# Designing a minibinder against cofilin

The target was cofilin from *Lingula unguis*.

Target sequence: MSSGVKVLEECLTAYNDIKKNKKYVYVIFKIVDHNGKALSAISVDRTSCSTGQKDQDEQGKAYQEFLDYLRDTEEKRECCYALFDYGYTQENSTWKNSVIFFSWNPENAIIKQKMLYTASVKDFVAKLEGIGKTIQANSMDDVAESTVKAKCLKSSRAT

Starting binder sequence: QLIELSAEEIDKVFDRIEKNPKYKEAFSKFMGQSDPEIIKVIKKSYKENPNQFTPKSVSELFYEFVEELRKVYGEDFSIDDLLNQ

Predicted starting complex, target first:
């Protein structure tokens, strides 16, 4: 069941840019007014400057920048969606990147936003073909890097 | 000074909006959505995501919706009109 919130083509372009072209480390999306209708479309709000290198230090700096943005949205009582191309060392010592989708609904967020973002997320994620992980987050603890890394390590095959 | 609705009252308001074509259309416009069935999506989302919503926050939404309905149906329209229909 769709909320009727439209996914703008720029969102799909940004997804391809982060996943296939490694152009961004993270992308932020927001539901915005579109064609004279309030809160009717998902649009790209912010893109990171990407690096060509994904070592531990560059990863940590980029992730901290991302967390600072999420904290700012929490202070404003706003929701957002995000993609982060998260790199980590696996148990077998190999480096792996996984594009993670975040649904960021701070507990104090405006109820109309929480309802629209929660109702729209399934259809949005369905358009992000090949997305590996989705995280529903309500507090800074939910998006702490250690928490997210643990989820990435746990996503090995269950069978 | 808004009176927080009980879980039972919240369910009743969802049901009234869902079953009344005029309220359903008004709620869709209030949410900024073209699909008149948005109320069903919101109700399902509320039921399935108890950690995302509180009775206080949902009550606030419904009181805001009543304010929009007052612009259409008159200043004496109230939350009680949704609860007692």
């Amino acid at each position: 069941m769709s909320s009727g919130v439209k996914v703008l083509e720029e969102c799909l372009t940004a997804y391809n840019d982060i996943k296939k072209n490694k152009k961004y480390v993270y992308v932020i999306f927001k539901i915005v007014d579109h064609n004279g209708k309030a809160l009717s479309a998902i649009s790209v709000d912010r893109t990171s400057c990407s690096t060509g290198q994904k070592d531990q230090d560059e990863q940590g700096k980029a992730y901290q920048e991302f967390l600072d943005y999420l904290r700012d949205t929490e202070e404003k009582r706003e929701c957002c969606y995000a993609l982060f191309d998260y790199g980590y060392t696996q148990e077998n010592s190999t480096w792996k990147n996984s594009v993670i989708f975040f649904s960021w609904n701070p507990e104090n967020a405006i109820i109309k936003q929480k309802m629209l973002y929660t109702a729209s997320v399934k259809d949005f994620v369905a358009k992000l073909e090949g997305i590996g992980k989705t995280i529903q987050a309500n507090s800074m603890d939910d998006v702490a890097e250690s928490t997210v890394k643990a989820k990435c390590l746990k996503s090995s095959r269950a069978t | 000074q808004l009176i927080e609705l009980s879980a039972e009252e919240i369910d009743k308001v969802f049901d009234r909006i869902e079953k009344n074509p005029k309220y359903k259309e008004a709620f869709s416009k209030f949410m900024g959505q073209s699909d008149p069935e948005i109320i069903k999506v919101i109700k399902k989302s509320y039921k399935e995501n108890p950690n995302q919503f509180t009775p206080k926050s949902v009550s606030e939404l419904f009181y805001e919706f009543v304010e929009e309905l007052r612009k259409v149906y008159g200043e004496d329209f109230s939350i009680d009109d949704l609860l007692n229909q």

All structures and binding effects described here were predicted by a model, not measured in a laboratory.

## The binder's central loop and helix 4

The mutant F30I+Q33R+L61P came out behind the starting design, the initial baseline, in the prediction. Originally, the backbone of binder Phe30 hydrogen-bonded to cofilin's Lys112, Gln33 bonded to the backbone of cofilin's Leu39, and Leu61 lay against its Ile111 and Met115. The mutant could not be placed reliably on the target. Proline may have disrupted helix 4, but the effects of the three mutations could not be separated.

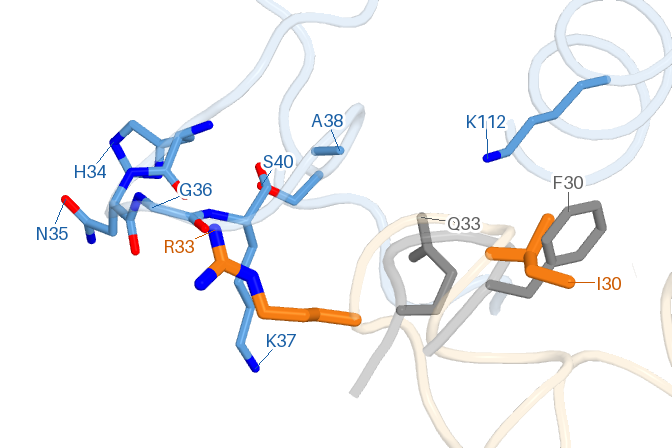
Q33R and F30I, overlaid on the baseline pose near cofilin's Lys37, Ala38, Ser40 and Lys112, with old side chains gray, new ones orange and target residues blue. In every panel, a dashed line is a polar contact in that particular model; the text goes by what most predictions agree on, which may be fewer bonds.

S34L+I38N+L61I was predicted to impair binding. In the baseline, binder Ser34 grazed target Lys37, and Ile38 in helix 3 rested on target Ser3. The mutant's position was again uncertain. A polar residue at 38 or a β-branched one at 61 might have spoiled the packing, though neither was tested alone.

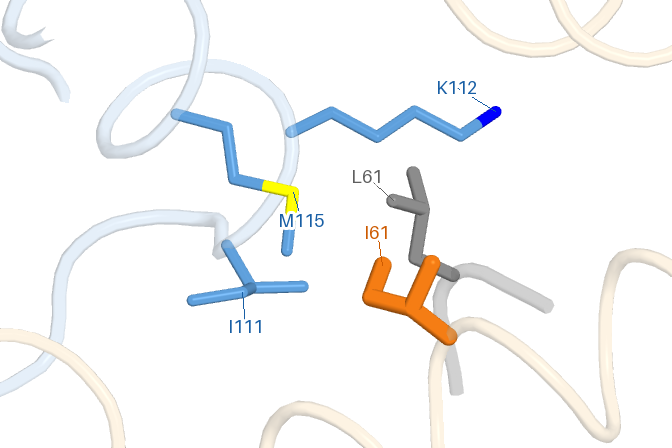
L61I beside cofilin's Ile111, Lys112 and Met115.

With S57E, the design was expected to be a far stronger binder, and it became the baseline. Ser57, in binder helix 4, had hardly reached target Ile111. The longer glutamate lay against both Ile111 and Lys114 of cofilin and formed a salt bridge with the lysine. It probably suited this site because its methylene groups could cover nonpolar surface while its carboxylate met a positive charge.

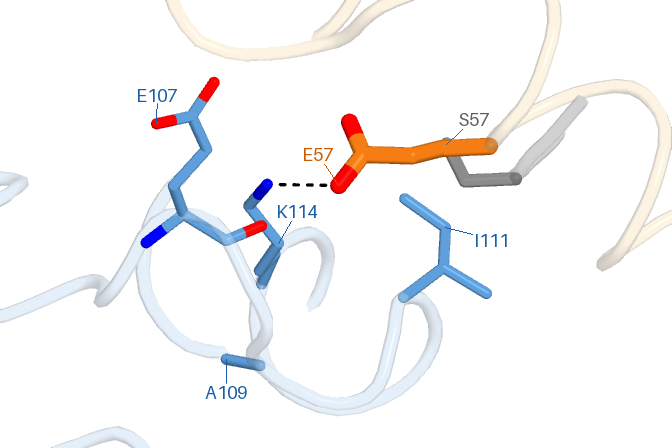
S57E with cofilin's Glu107, Ala109, Ile111 and Lys114.

Y23L+Q33V+S45G outperformed that baseline in silico, and all three mutations were carried forward. Binder position 23 had no consistent target contact before or after. Gln33, which by then hydrogen-bonded to target Ser40 and touched Leu116, gave way to a valine against target Gly4, while the backbone of binder Gly32 bonded to Ser40. In helix 3, Gly45 gave up the serine's hydrogen bond to target Ala119. Smaller side chains may have let the surfaces settle together, but no single mutation could be credited.

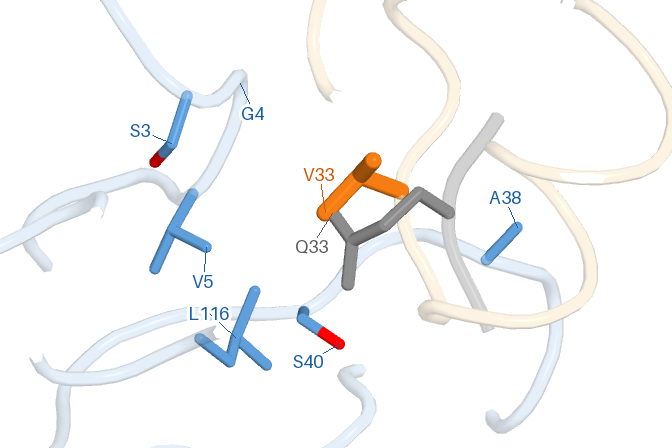
Q33V among cofilin's Ser3, Gly4, Ser40 and Leu116.

The V33F mutant was predicted to bind more weakly. Its ring reached cofilin's Ile31, Val32, Asp33, Ser40 and Leu116, but the binder shifted, losing the backbone bonding between its Gly32 and target Ser40. The added contacts apparently did not repay the cost of accommodating a bulky loop residue.

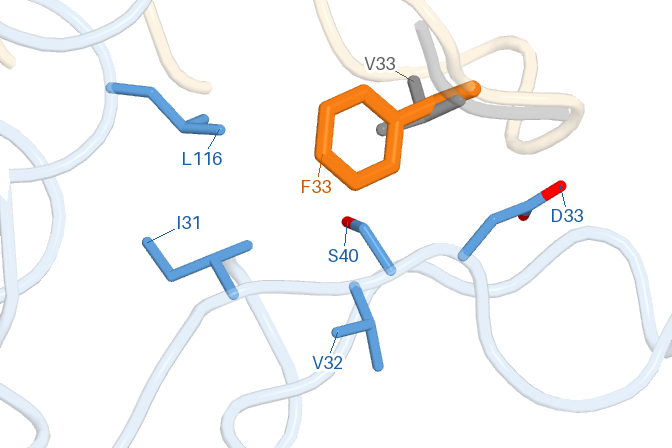
V33F near cofilin's Ile31, Val32, Asp33, Ser40 and Leu116, with the old binder overlaid on the new pose.

## The surface around cofilin's Met115

I42L came out far behind in the prediction. Both isomers touched target Met115 from binder helix 3, so the contacts did not explain the difference. The exact shape of isoleucine may have mattered.

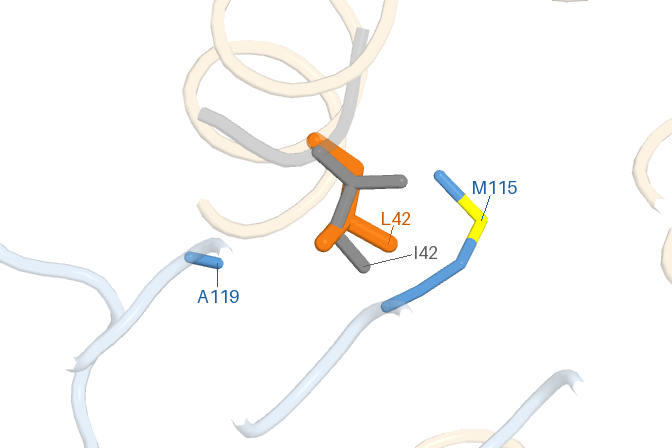
I42L beside cofilin's Met115 and Ala119.

For G32N+F53R+L61E, the model predicted much weaker binding. Binder Phe53, in the loop before helix 4, had covered cofilin's Ile111, Lys114, Met115 and Thr118; arginine kept only the last two. Glu61 brought a charge against nonpolar target Ile111 and Met115, and Asn32 lost the backbone bonding to target Ser40. The whole binder also moved. Placing charges on a hydrophobic patch was a plausible cause, although the loss of glycine could have contributed.

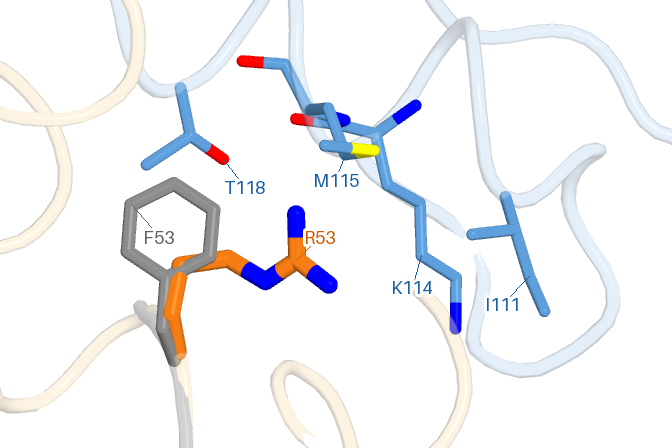
F53R with cofilin's Ile111, Lys114, Met115 and Thr118, the old binder superimposed on the new pose.

V41Y underperformed by a wide margin in silico. Val41, in binder helix 3, had fitted against cofilin's Met1, Ser3 and Ala119. With tyrosine, no dependable binding arrangement emerged, suggesting that there was too little room for an aromatic ring.

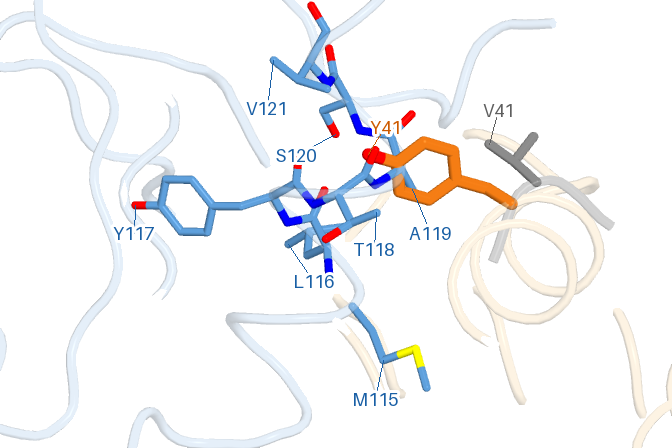
V41Y, superimposed on the baseline pose, beside cofilin's stretch from Met115 to Val121.

V58L was predicted to impair binding severely. The valine in binder helix 4 had only brushed target Ile111 and Met115. Leucine made fuller contact with Met115, but binder Phe53 lost contact with target Ile111 and Lys114, and binder Gln52 lost its backbone hydrogen bond to Lys114. The larger side chain seemed to gain its contact at its neighbours' expense.

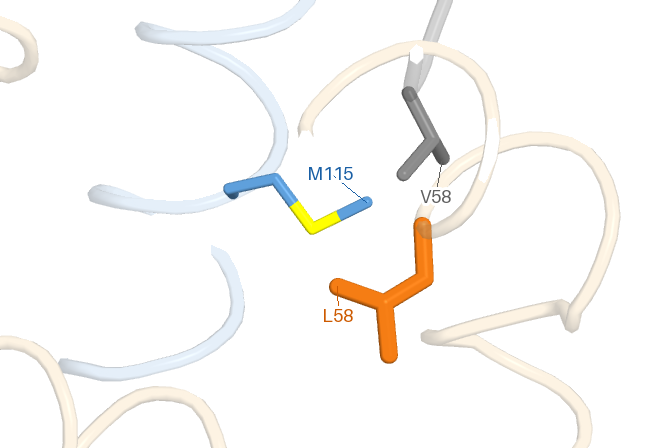
V58L next to cofilin's Met115.

## The face of binder helix 3

V41A came out ahead in the prediction and joined the baseline. Alanine kept the contact with target Ser3 and gave up those with Met1 and Ala119. The binder's central loop also changed partners: Gly32 lost its bonding to target Ser40, while Val33 gained target Leu39 and Leu116, and Ser34 gained target Lys37. Together with the tyrosine result, this suggested that less bulk at 41 allowed a better fit nearby.

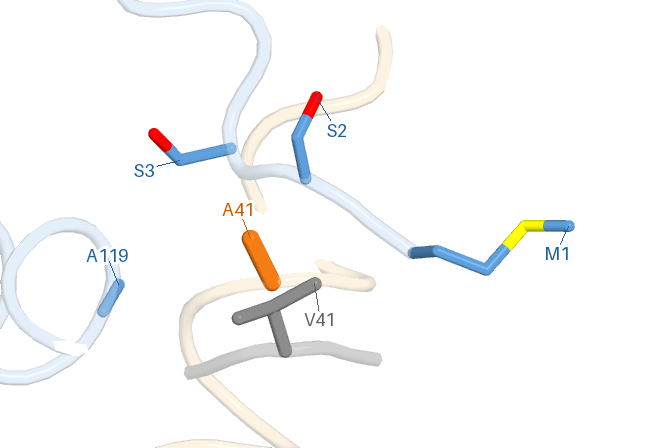
V41A with cofilin's Met1, Ser2, Ser3 and Ala119.

The I42M mutant was expected to be a weaker binder than this new baseline. Methionine still touched target Met115, so the contacts again offered no explanation. Like leucine, it lacks the β-branch that may have helped isoleucine fit.

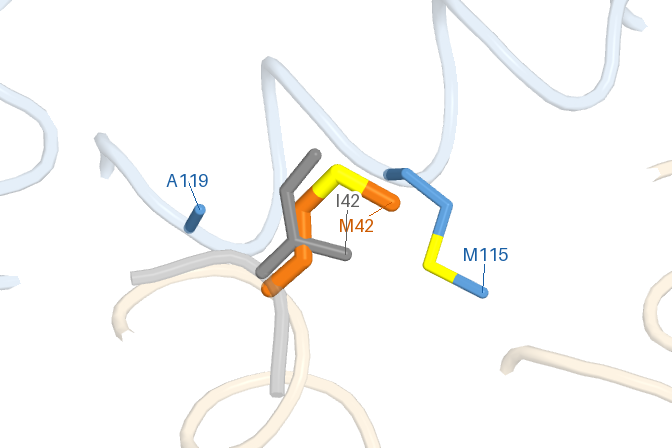
I42M near cofilin's Met115 and Ala119.

## Along cofilin's helix, from Ile111 to Lys122

F53S underperformed in silico. Serine retained only target Thr118 from the patch that the ring had covered, and neighbouring binder Gln52 lost its hydrogen bonds to cofilin's Lys114, Gln136 and Asn138. New contacts, including a salt bridge from binder Glu48 to target Lys122, did not compensate. The phenylalanine probably both buried hydrophobic surface and positioned its loop.

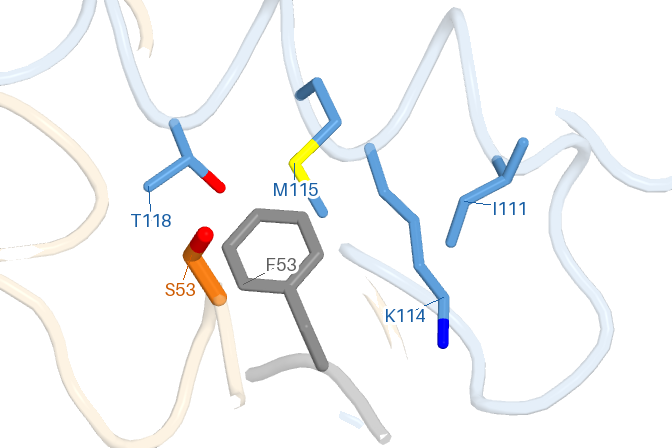
F53S facing cofilin's Ile111, Lys114, Met115 and Thr118.

Much weaker binding was predicted for I42N. Where isoleucine had rested on target Met115, the mutant offered a polar amide, and the model could not settle on a placement for the binder. Burying that amide without hydrogen-bond partners would likely have been costly.

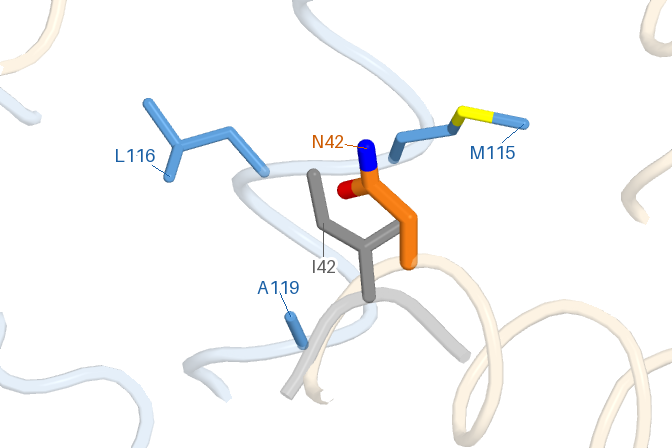
I42N, overlaid on the baseline pose, near cofilin's Met115, Leu116 and Ala119.

M31Y came out behind in the prediction. Tyrosine, in binder helix 2, preserved methionine's contact with target Lys112 and added a hydrogen bond to its backbone. However, binder Val33 lost target Leu39 and Leu116, and binder Ser34 lost its backbone pairing with target Ala38. The disturbance to the loop apparently outweighed the new bond.

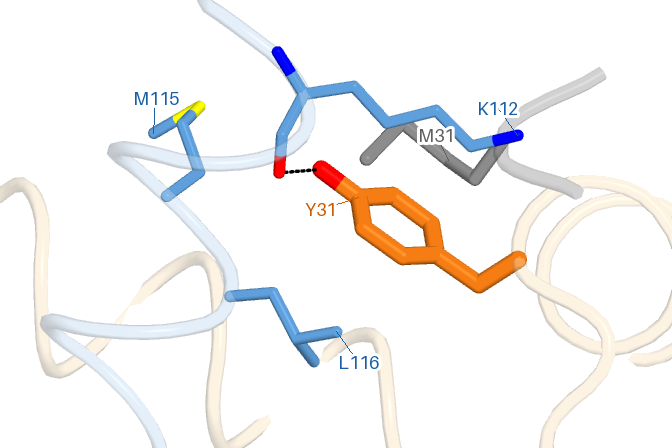
M31Y with cofilin's Lys112, Met115 and Leu116.

## Opposite cofilin's Ser3 and Lys112

A41I was predicted to impair binding greatly. Alanine had touched target Ser3, whereas isoleucine found no lasting target contact. The binder shifted, and its central loop lost contacts with cofilin's Lys37, Leu39 and Leu116. This fitted a size limit at position 41, where alanine was favored over valine and both larger residues fared poorly.

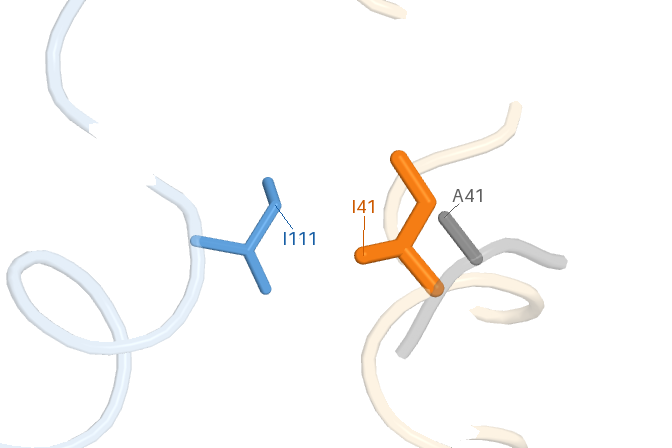
A41I and cofilin's Ile111, with the old binder overlaid on the new pose.

F30A left predicted binding about unchanged, and the baseline kept Phe30. Alanine, in binder helix 2, lost the ring's packing against target Lys112 but retained the backbone hydrogen bond to it. A backbone bond needs no particular side chain, which may explain the tolerance.

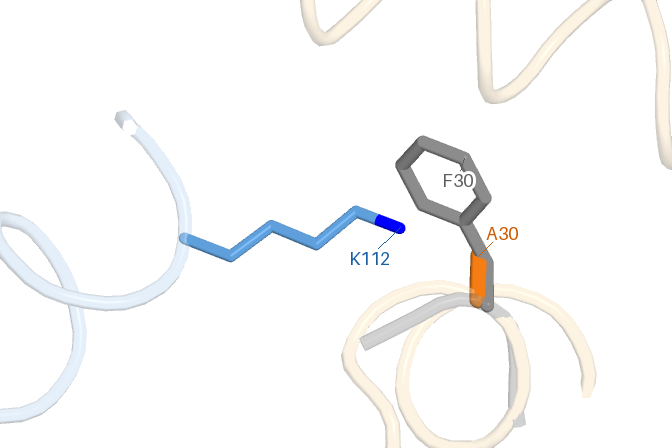
F30A beside cofilin's Lys112.

## The interface as a whole

The best design carried Y23L+Q33V+V41A+S45G+S57E. It was predicted to bind far more tightly than the starting design, with a confidently modelled interface.

Final binder sequence: QLIELSAEEIDKVFDRIEKNPKLKEAFSKFMGVSDPEIIKAIKKGYKENPNQFTPKEVSELFYEFVEELRKVYGEDFSIDDLLNQ

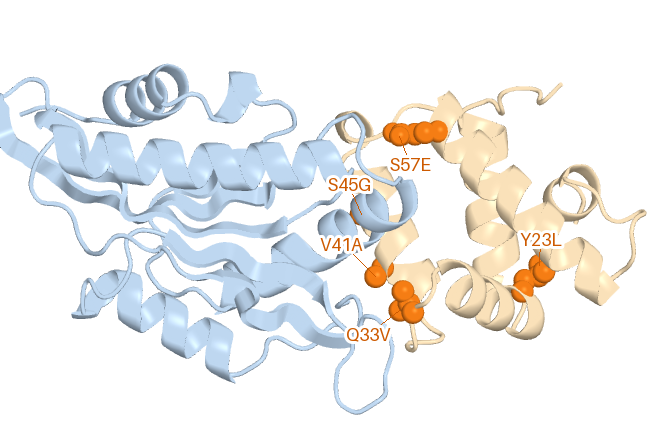
The final complex, with cofilin pale blue, the binder pale orange and side chains that differ from the start as orange spheres.

The predictions favored hydrophobic cover for cofilin's Ile111 and Met115, supplied by the binder's aromatic Phe53, β-branched Ile42, compact Val58 and Leu61, although Leu61 was never mutated alone. Beside this patch they favored glutamate at binder position 57, paired with target Lys114, and a small alanine at 41, opposite target Ser3. Hydrogen bonds from binder Gln52 to target Gln136 and Asn138, and from binder Ser34 to target Ala38, flanked the core. Valine was preferred to phenylalanine at binder position 33, while the ring at 30 appeared dispensable.

The predictions argued against added bulk at binder positions 31, 33, 41 and 58, polar replacements at 42 and 53, and even similar hydrophobic substitutes for Ile42. They favored side chains sized to fit the surrounding interface over larger ones that merely added contacts of their own.